Ranking antibody variants against a Streptomyces DUF4279 protein

The target, a DUF4279 domain-containing protein from Streptomyces: MQWDHEEGTWAETGVQLVVRKADLDPSLLAEVIRTPPTSLSVPDADSRRAGQPQEGVWSLAVHKRYPGGVNEQFLELLTQIEPYSSEINHLAAQGYEVTISVTGFVGNGSSFTLTPDVVSRMAALNVPLTVSPSTSDR

The starting antibody Fv: VH: QVQLVQSGAEVKKPGSSVKVSCKASGYTFTSYYLHWVRQAPGQGLEWMGIIYPGSGYAYYNQRFKGRVTITADESTSTAYMELSSLRSEDTAVYYCARDDYKTFALVYWGQGTLVTVSS VL: DIVMTQTPLSLSVTPGQPASISCRSSQSSLAKYLSSFLHWYLQKPGQSPQLLIYKASNRASGVPDRFSGSGSGTDFTLKISRVEAEDVGVYYCMQSLMLPPTFGQGTKLEIK

A model of the two together, with the target as the first chain:
């Protein structure tokens, strides 16, 4: 059996600010992050019975495709959230888990590239970066 | 004192583009979101998108499938909405509105701009 | 998208009588947050919309006290205690809890 080991790019990529807490308060987050989320969920009673995580999830996602790929998705997100970086960092003191997430579908050897400018600005933002690749079972 | 003054009515052919302006005064332009909302004749209000002029961040209603572009010029305190590939169904009054950042309620509205798309 | 459903879609009211307009959200799982992001607008004939009520129950500046908003969860109500001729127009509810914000279909109020 021969494998084709071509290095591919990530597919269906997204970069998002993700904020989690069990009793998440969207009114507080509106004051801190200064935008409505692109997605908001809370556990319902049926989810708790099924053993699902009991966290509210607020997210602001960039899914627009760019020629520069994930790096340009980061640039768009940073444009929105950098002005509020100190307020975002204080959410941890209020019991919020705050991360920036990169998602997408990956093949063998696939990659994305971040420029030094994006890496530097991410470091200054002082929010953990989580990289969450998905593979197709197919 | 807060005022949003929009550009005048336009008549356009199908397939063309329109760019509507919204000039803001009476507040710090870069500190509040501006929204765009349209209303087809005899119909309800339809939200199109939002911009934060301080950063240039914009988000669009996906139903427009990339036909909408919203921009802001800080030096003139003016926001713009451009709608491309116009269809007769895009005939509407187009409004800009400024929100209150804590609730995103649309507190101040422009006077509206009628865009008519016809052959 | 969160769907906002208004009832009735039209009202005909004798001056001096009360009116009541309902707005219901499709999203029951987010209902506990919705009142902080539920707003009402009036569009008088030939005019731009204007904010009447924000956060379900707070009157906007300059809005007469005959207008009141109430509700929680998925169900909200705008009431006019004594309808006046200047109240004619179309009333819209709107949620701003998450992107995209969405409006109800509108309720047209007319005078008999």
């Amino acid at each position: 059996m021969q494998w084709d080991h071509e290095e591919g790019t990530w597919a269906e990529t997204g970069v998002q600010l993700v904020v989690r807490k069990a009793d998440l308060d969207p009114s507080l987050l509106a004051e801190v992050i200064r935008t409505p989320p692109t997605s908001l969920s809370v556990p319902d009673a049926d989810s708790r019975r099924a053993g699902q995580p009991q966290e509210g999830v607020w997210s602001l996602a960039v899914h627009k495709r760019y020629p520069g790929g994930v790096n340009e998705q980061f640039l768009e997100l940073l444009t929105q959230i950098e002005p509020y970086s100190s307020e975002i960092n204080h959410l941890a003191a209020q019991g919020y888990e705050v991360t920036i997430s990169v998602t997408g579908f990956v093949g063998n050897g696939s990659s994305f590239t971040l420029t030094p400018d994006v890496v530097s600005r991410m470091a200054a933002l002082n929010v953990p970066l989580t990289v969450s690749p998905s593979t197709s079972d197919r | 004192q807060v005022q949003l003054v929009q550009s005048g009515a336009e008549v356009k052919k199908p397939g063309s583009s329109v760019k509507v302006s919204c000039k803001a005064s009476g507040y710090t332009f870069t500190s509040y979101y501006l929204h765009w909302v349209r209303q087809a004749p005899g119909q309800g209000l339809e939200w199109m998108g939002i911009i934060y002029p301080g950063s240039g961040y914009a988000y669009y209603n996906q139903r427009f499938k990339g036909r909408v572009t919203i921009t802001a010029d800080e030096s003139t305190s003016t926001a713009y909405m451009e709608l491309s590939s116009l269809r007769s169904e895009d005939t509407a009054v187009y409004y800009c509105a400024r929100d209150d950042y804590k609730t995103f309620a649309l507190v101040y509205w422009g006077q509206g701009t009628l865009v008519t798309v016809s052959s | 998208d969160i769907v906002m459903t208004q009832t009735p879609l039209s009202l005909s009211v004798t001056p001096g009588q009360p009116a009541s307009i309902s707005c219901r959200s499709s999203q029951s799982s987010l209902a506990k947050y919705l009142s902080s992001f539920l707003h009402w607008y009036l569009q008088k004939p030939g005019q731009s919309p204007q904010l009447l009520i924000y956060k379900a129950s707070n009157r906007a500046s300059g809005v007469p006290d005959r207008f009141s908003g109430s509700g929680s969860g998925t169900d909200f109500t705008l009431k006019i205690s004594r309808v006046e001729a200047e109240d004619v127009g179309v009333y819209y509810c709107m949620q701003s809890l998450m992107l995209p914000p969405t409006f109800g279909q509108g309720t047209k109020l007319e005078i008999k």

The site centres on target residues L24 to V42, which run through loops, a helix and a strand, and extends to a second helix around Q80. The light chain covers target P26 and P37 to V42, heavy-chain CDR-H3 meets A30 to P36, and CDR-H2 lies against the second helix. Residues are numbered sequentially along each chain, not by an antibody convention. All structures and binding outcomes here are computed predictions, and none comes from an experiment.

The starting design is the first running best. Light-chain S29F, in CDR-L1, ranks lower. The serine only grazes target V42, and the phenylalanine brushes L40, V42 and D44 without settling against them. Light-chain M98 gains contact with target L40, while light-chain L97 and L99 lose their packing on target P26 and P37, respectively. The ring appears to disturb the fit and offer little in return.

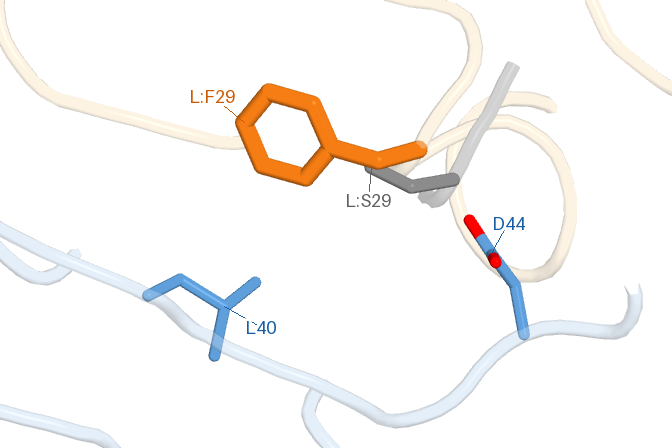
Light-chain S29F near target L40 and D44, with the old side chain gray, the new one orange and target residues blue. The close-ups each come from a single predicted structure, whose polar contacts are dashed; the text counts only contacts that most of the models share.

Heavy-chain Y57S/light-chain Y33L is predicted to impair binding severely. In CDR-H2, Y57 rests on target L60 and Q80. In CDR-L1, Y33 lies against target L24, P26 and V42 and hydrogen-bonds to the L24 backbone. With both rings gone the antibody cannot be placed reliably, and this variant alone cannot say which loss matters.

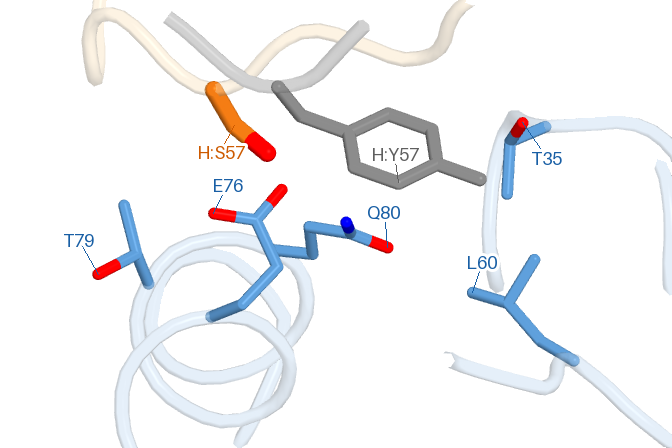
Heavy-chain Y57S with target T35, L60, E76, T79 and Q80.

With heavy-chain K102W/F104L, both in CDR-H3, predicted affinity falls sharply. K102 originally skims target A30 and E31, while F104 covers A30, R34, T35 and P36. The variant has no dependable binding geometry, so the added bulk, the lost ring or both could be responsible.

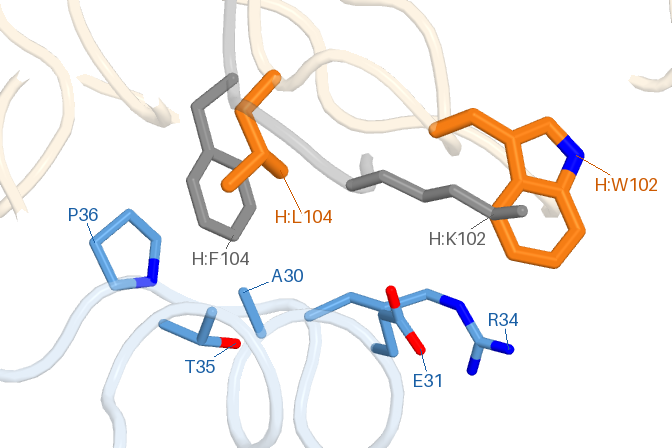
Heavy-chain K102W/F104L with target A30, E31, R34, T35 and P36.

Light-chain Y33K is far inferior by the score. Its placement is too uncertain to read new contacts. A flexible, charged lysine is probably a poor substitute for a flat ring on the nonpolar patch formed by target L24, P26 and V42.

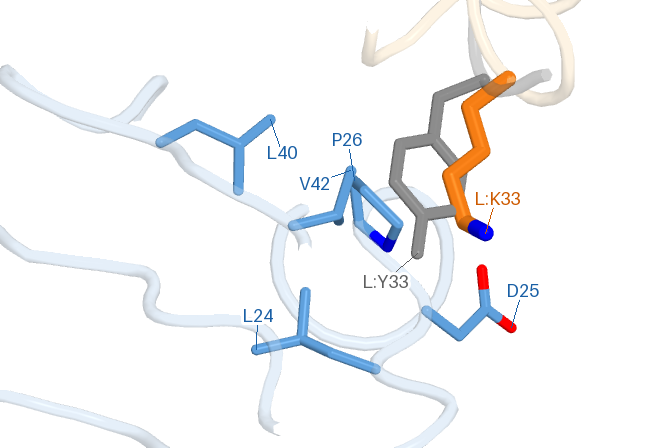
Light-chain Y33K, laid onto the earlier design's pose, with target L24, P26, L40 and V42.

Light-chain Y33L alone also ranks far lower, again without a trustworthy pose. Leucine is nonpolar, so hydrophobicity by itself seems insufficient: the patch apparently favors tyrosine's ring, its hydrogen bond to target L24, or both. This mutation could account for the earlier loss with heavy-chain Y57S, whose own effect remains unknown.

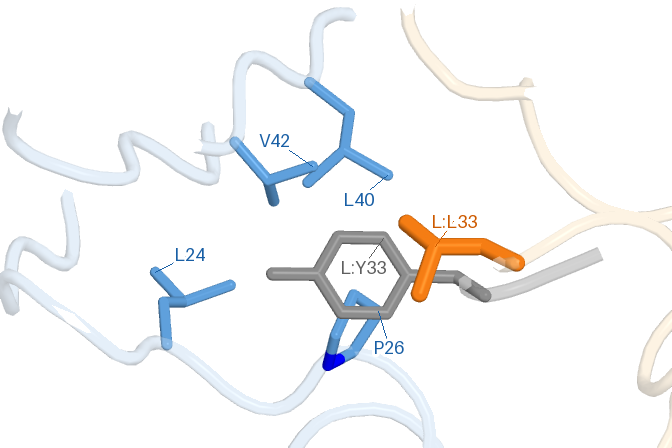
Light-chain Y33L with target L24, P26, L40 and V42.

For heavy-chain S55P, in CDR-H2, predicted binding is essentially unchanged. Proline sits against target T79 as serine does, and light-chain M98 picks up contact with target L40. Either small residue seems to serve, and the running best keeps serine.

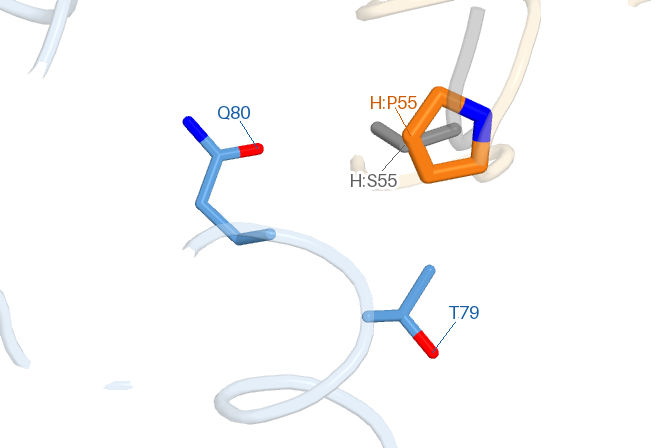
Heavy-chain S55P beside target T79 and Q80.

Light-chain S29R is predicted to improve binding and is carried forward in the new running best. Where serine hardly reaches target V42, arginine extends to D44 in the same loop and forms a salt bridge. Since phenylalanine here ranks lower than serine, the gain probably comes from reach combined with positive charge, rather than from size alone.

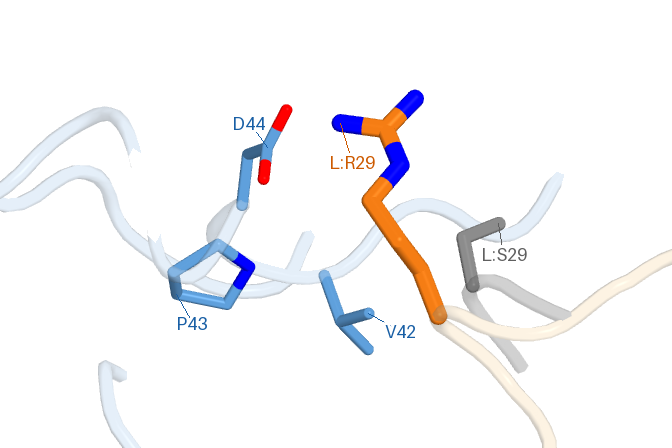
Light-chain S29R with target V42, P43 and D44.

Heavy-chain K102W, now on its own, ranks far below the running best. Tryptophan presses on target E31, which lysine only skims, but heavy-chain F104 loses its contact with target A30. The bulky ring may displace this neighbor, and it also removes a positive charge near an acidic residue. Closer contact at one position can come at a cost to the whole interface.

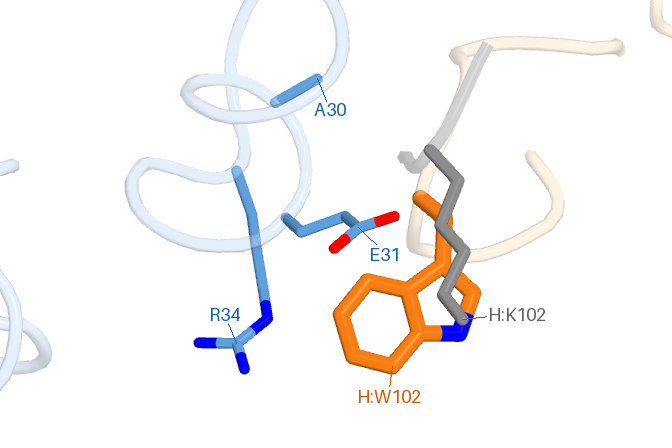
Heavy-chain K102W with target A30, E31 and R34.

With light-chain R29L, predicted binding is greatly reduced. Leucine cannot make the salt bridge to target D44, and no reliable complex emerges. The original serine also lacks that bridge yet gives a defined pose, so a larger nonpolar group may itself be unwelcome here, as the phenylalanine variant also suggests.

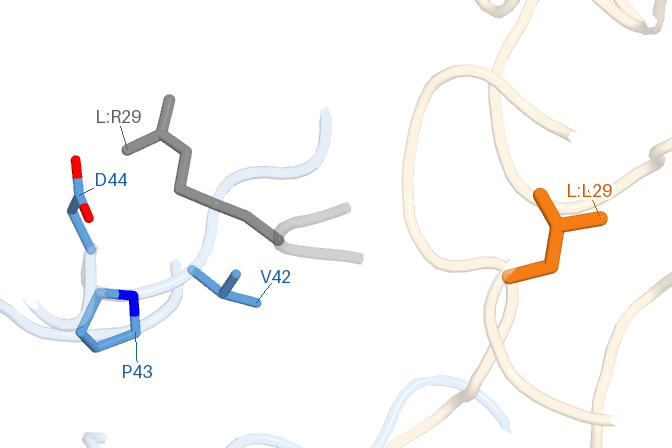
Light-chain R29L, laid onto the earlier design's pose, with target V42, P43 and D44.

Heavy-chain Y52D/F104L is inferior by the score. In the running best, Y52 of CDR-H2 leans on target Q80, whereas aspartate makes only glancing contact with Q80 and Y84. Leucine at 104 keeps target A30 and P36 but gives up R34 and T35. Heavy-chain Y33 also loses its hydrogen bond to the target R34 backbone, and light-chain F37 comes off target A30. Both smaller side chains cover less surface, a plausible cause of the loss, though their shares cannot be separated.

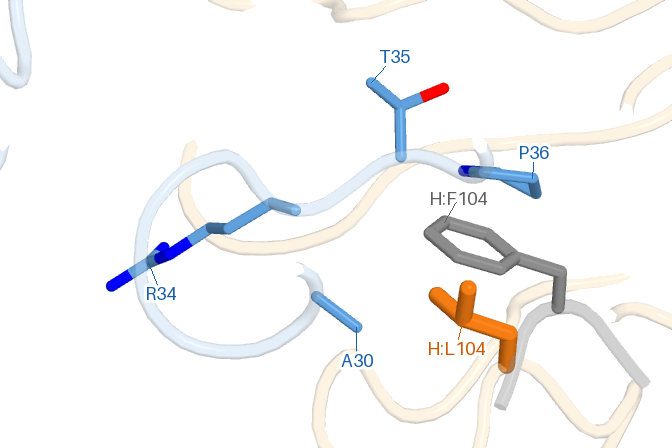
Heavy-chain F104L with target A30, R34, T35 and P36.

With heavy-chain Y57F/D99F, predicted affinity rises, and both mutations join the running best. D99 in CDR-H3 has no lasting contact, while phenylalanine there reaches target R34 and P36. At 57, phenylalanine stays on target V62 and Q80 but gives up tyrosine's packing on L60 and E76 and its hydrogen bond to the A61 backbone.

The surroundings adjust too. Heavy-chain Y33 trades its hydrogen bond to target R34 for packing on Q80, heavy-chain S55 meets target E76, and heavy-chain F104 shifts from target R34 and T35 toward S27. New nonpolar contact at 99 is a plausible source of the gain, but neither mutation is tested alone.

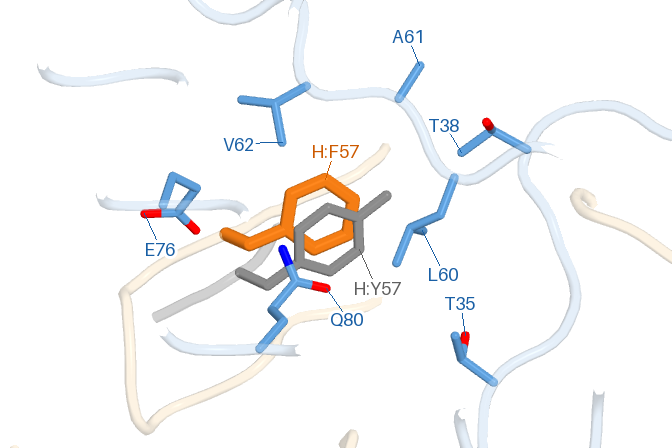
Heavy-chain Y57F with target L60, A61, V62, E76 and Q80.

Heavy-chain S31V/light-chain L99W ranks much lower. In CDR-H1, serine's faint contact with target Y84 disappears with valine. In CDR-L3, tryptophan retains leucine's contacts with target P36, P37 and T38, including the backbone hydrogen bond to P37. Heavy-chain F104 moves from target S27 and E31 back to R34, T35 and P36, and heavy-chain Y33 loses its packing on target Q80. These shifts may reflect crowding by tryptophan, but the pair does not isolate a cause.

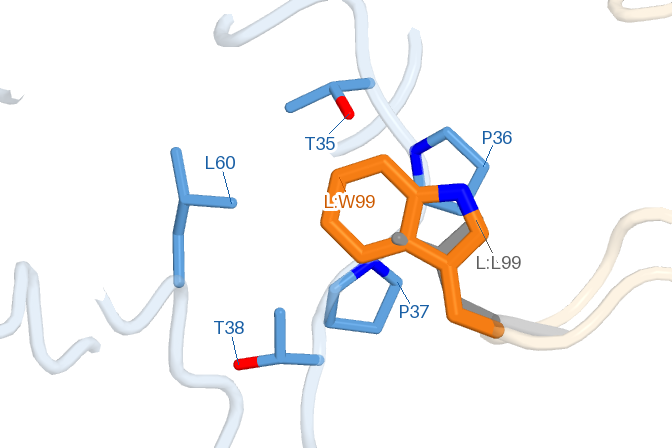
Light-chain L99W with target T35, P36, P37, T38 and L60.

Heavy-chain F104W is superior by the score and becomes part of the running best. Phenylalanine at this stage lies on target S27, A30 and E31 in the helix. Tryptophan keeps A30 and spans the adjoining loop at R34, T35 and P36. Its broader ring probably fills this junction more fully, consistent with the reduced coverage seen with leucine.

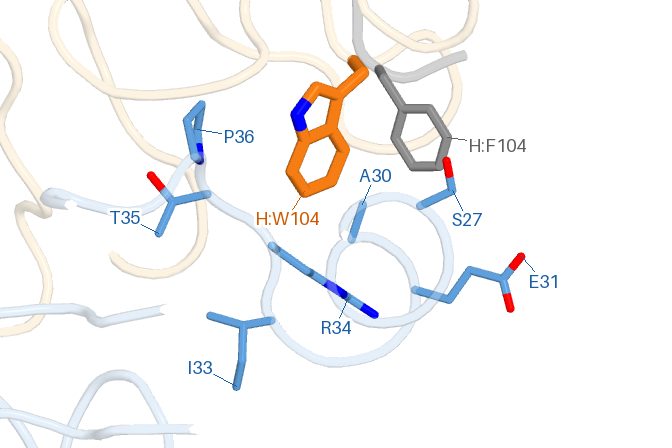
Heavy-chain F104W with target S27, A30, E31, R34, T35 and P36.

Heavy-chain Y101Q, in CDR-H3, leaves predicted binding about the same. Glutamine lies along target R34 as tyrosine does, and the backbone of heavy-chain F57 gains a hydrogen bond to target E76. The R34 contact apparently does not require a ring, though the running best retains tyrosine.

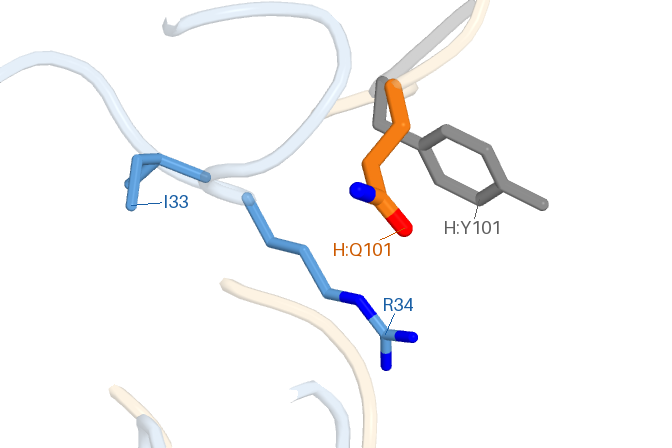
Heavy-chain Y101Q beside target I33 and R34.

Light-chain L99Y is predicted to impair binding greatly. Tyrosine preserves the contacts with target P36, P37 and T38 and even adds a hydrogen bond to T35. However, heavy-chain Y33 and S55 lose their packing on target Q80 and E76, respectively. The local contacts do not explain so large a drop. Because the tryptophan variant also loses the Q80 packing, a large ring here may ease the heavy chain away from the second helix.

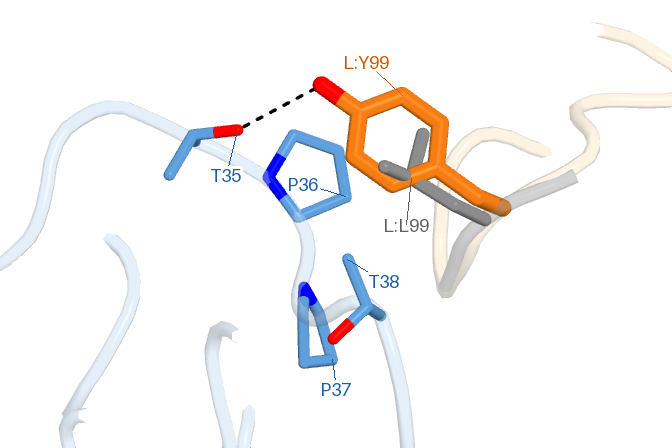
Light-chain L99Y with target T35, P36, P37 and T38.

The best design overall carries light-chain S29R and heavy-chain Y57F/D99F/F104W. It ranks far above the start, and its interface is predicted with confidence.

Its sequence: VH: QVQLVQSGAEVKKPGSSVKVSCKASGYTFTSYYLHWVRQAPGQGLEWMGIIYPGSGFAYYNQRFKGRVTITADESTSTAYMELSSLRSEDTAVYYCARFDYKTWALVYWGQGTLVTVSS VL: DIVMTQTPLSLSVTPGQPASISCRSSQSRLAKYLSSFLHWYLQKPGQSPQLLIYKASNRASGVPDRFSGSGSGTDFTLKISRVEAEDVGVYYCMQSLMLPPTFGQGTKLEIK

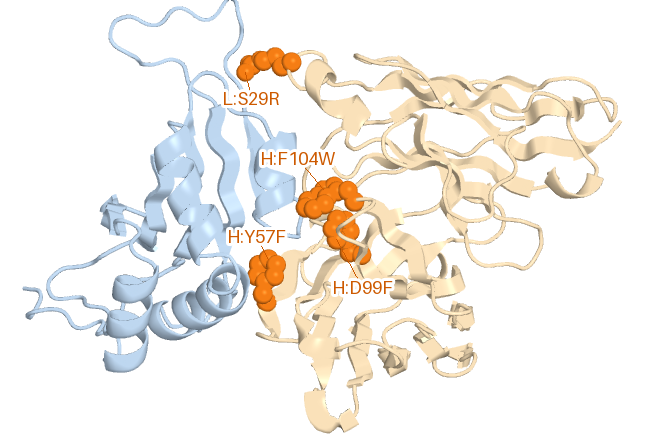
The final complex, with the target pale blue, the antibody pale orange and side chains that differ from the start as orange spheres.

Against this target, the predictions favor aromatic coverage of the A30 to P36 stretch, with tryptophan at heavy-chain 104. They also favor phenylalanines at heavy-chain 99 and 57, judged only as a pair, the first on target P36 and the second on V62 and Q80. In the light chain, they favor tyrosine at 33 for target P26, V42 and the L24 backbone, arginine at 29 to pair with target D44, and leucine at 99 along target P36 to T38. Heavy-chain 55 tolerates proline and heavy-chain 101 tolerates glutamine. The predictions argue against replacing light-chain Y33 with leucine or lysine, putting large nonpolar groups at light-chain 29, or adding bulky rings at light-chain 99 or heavy-chain 102, even where those rings make new contacts of their own.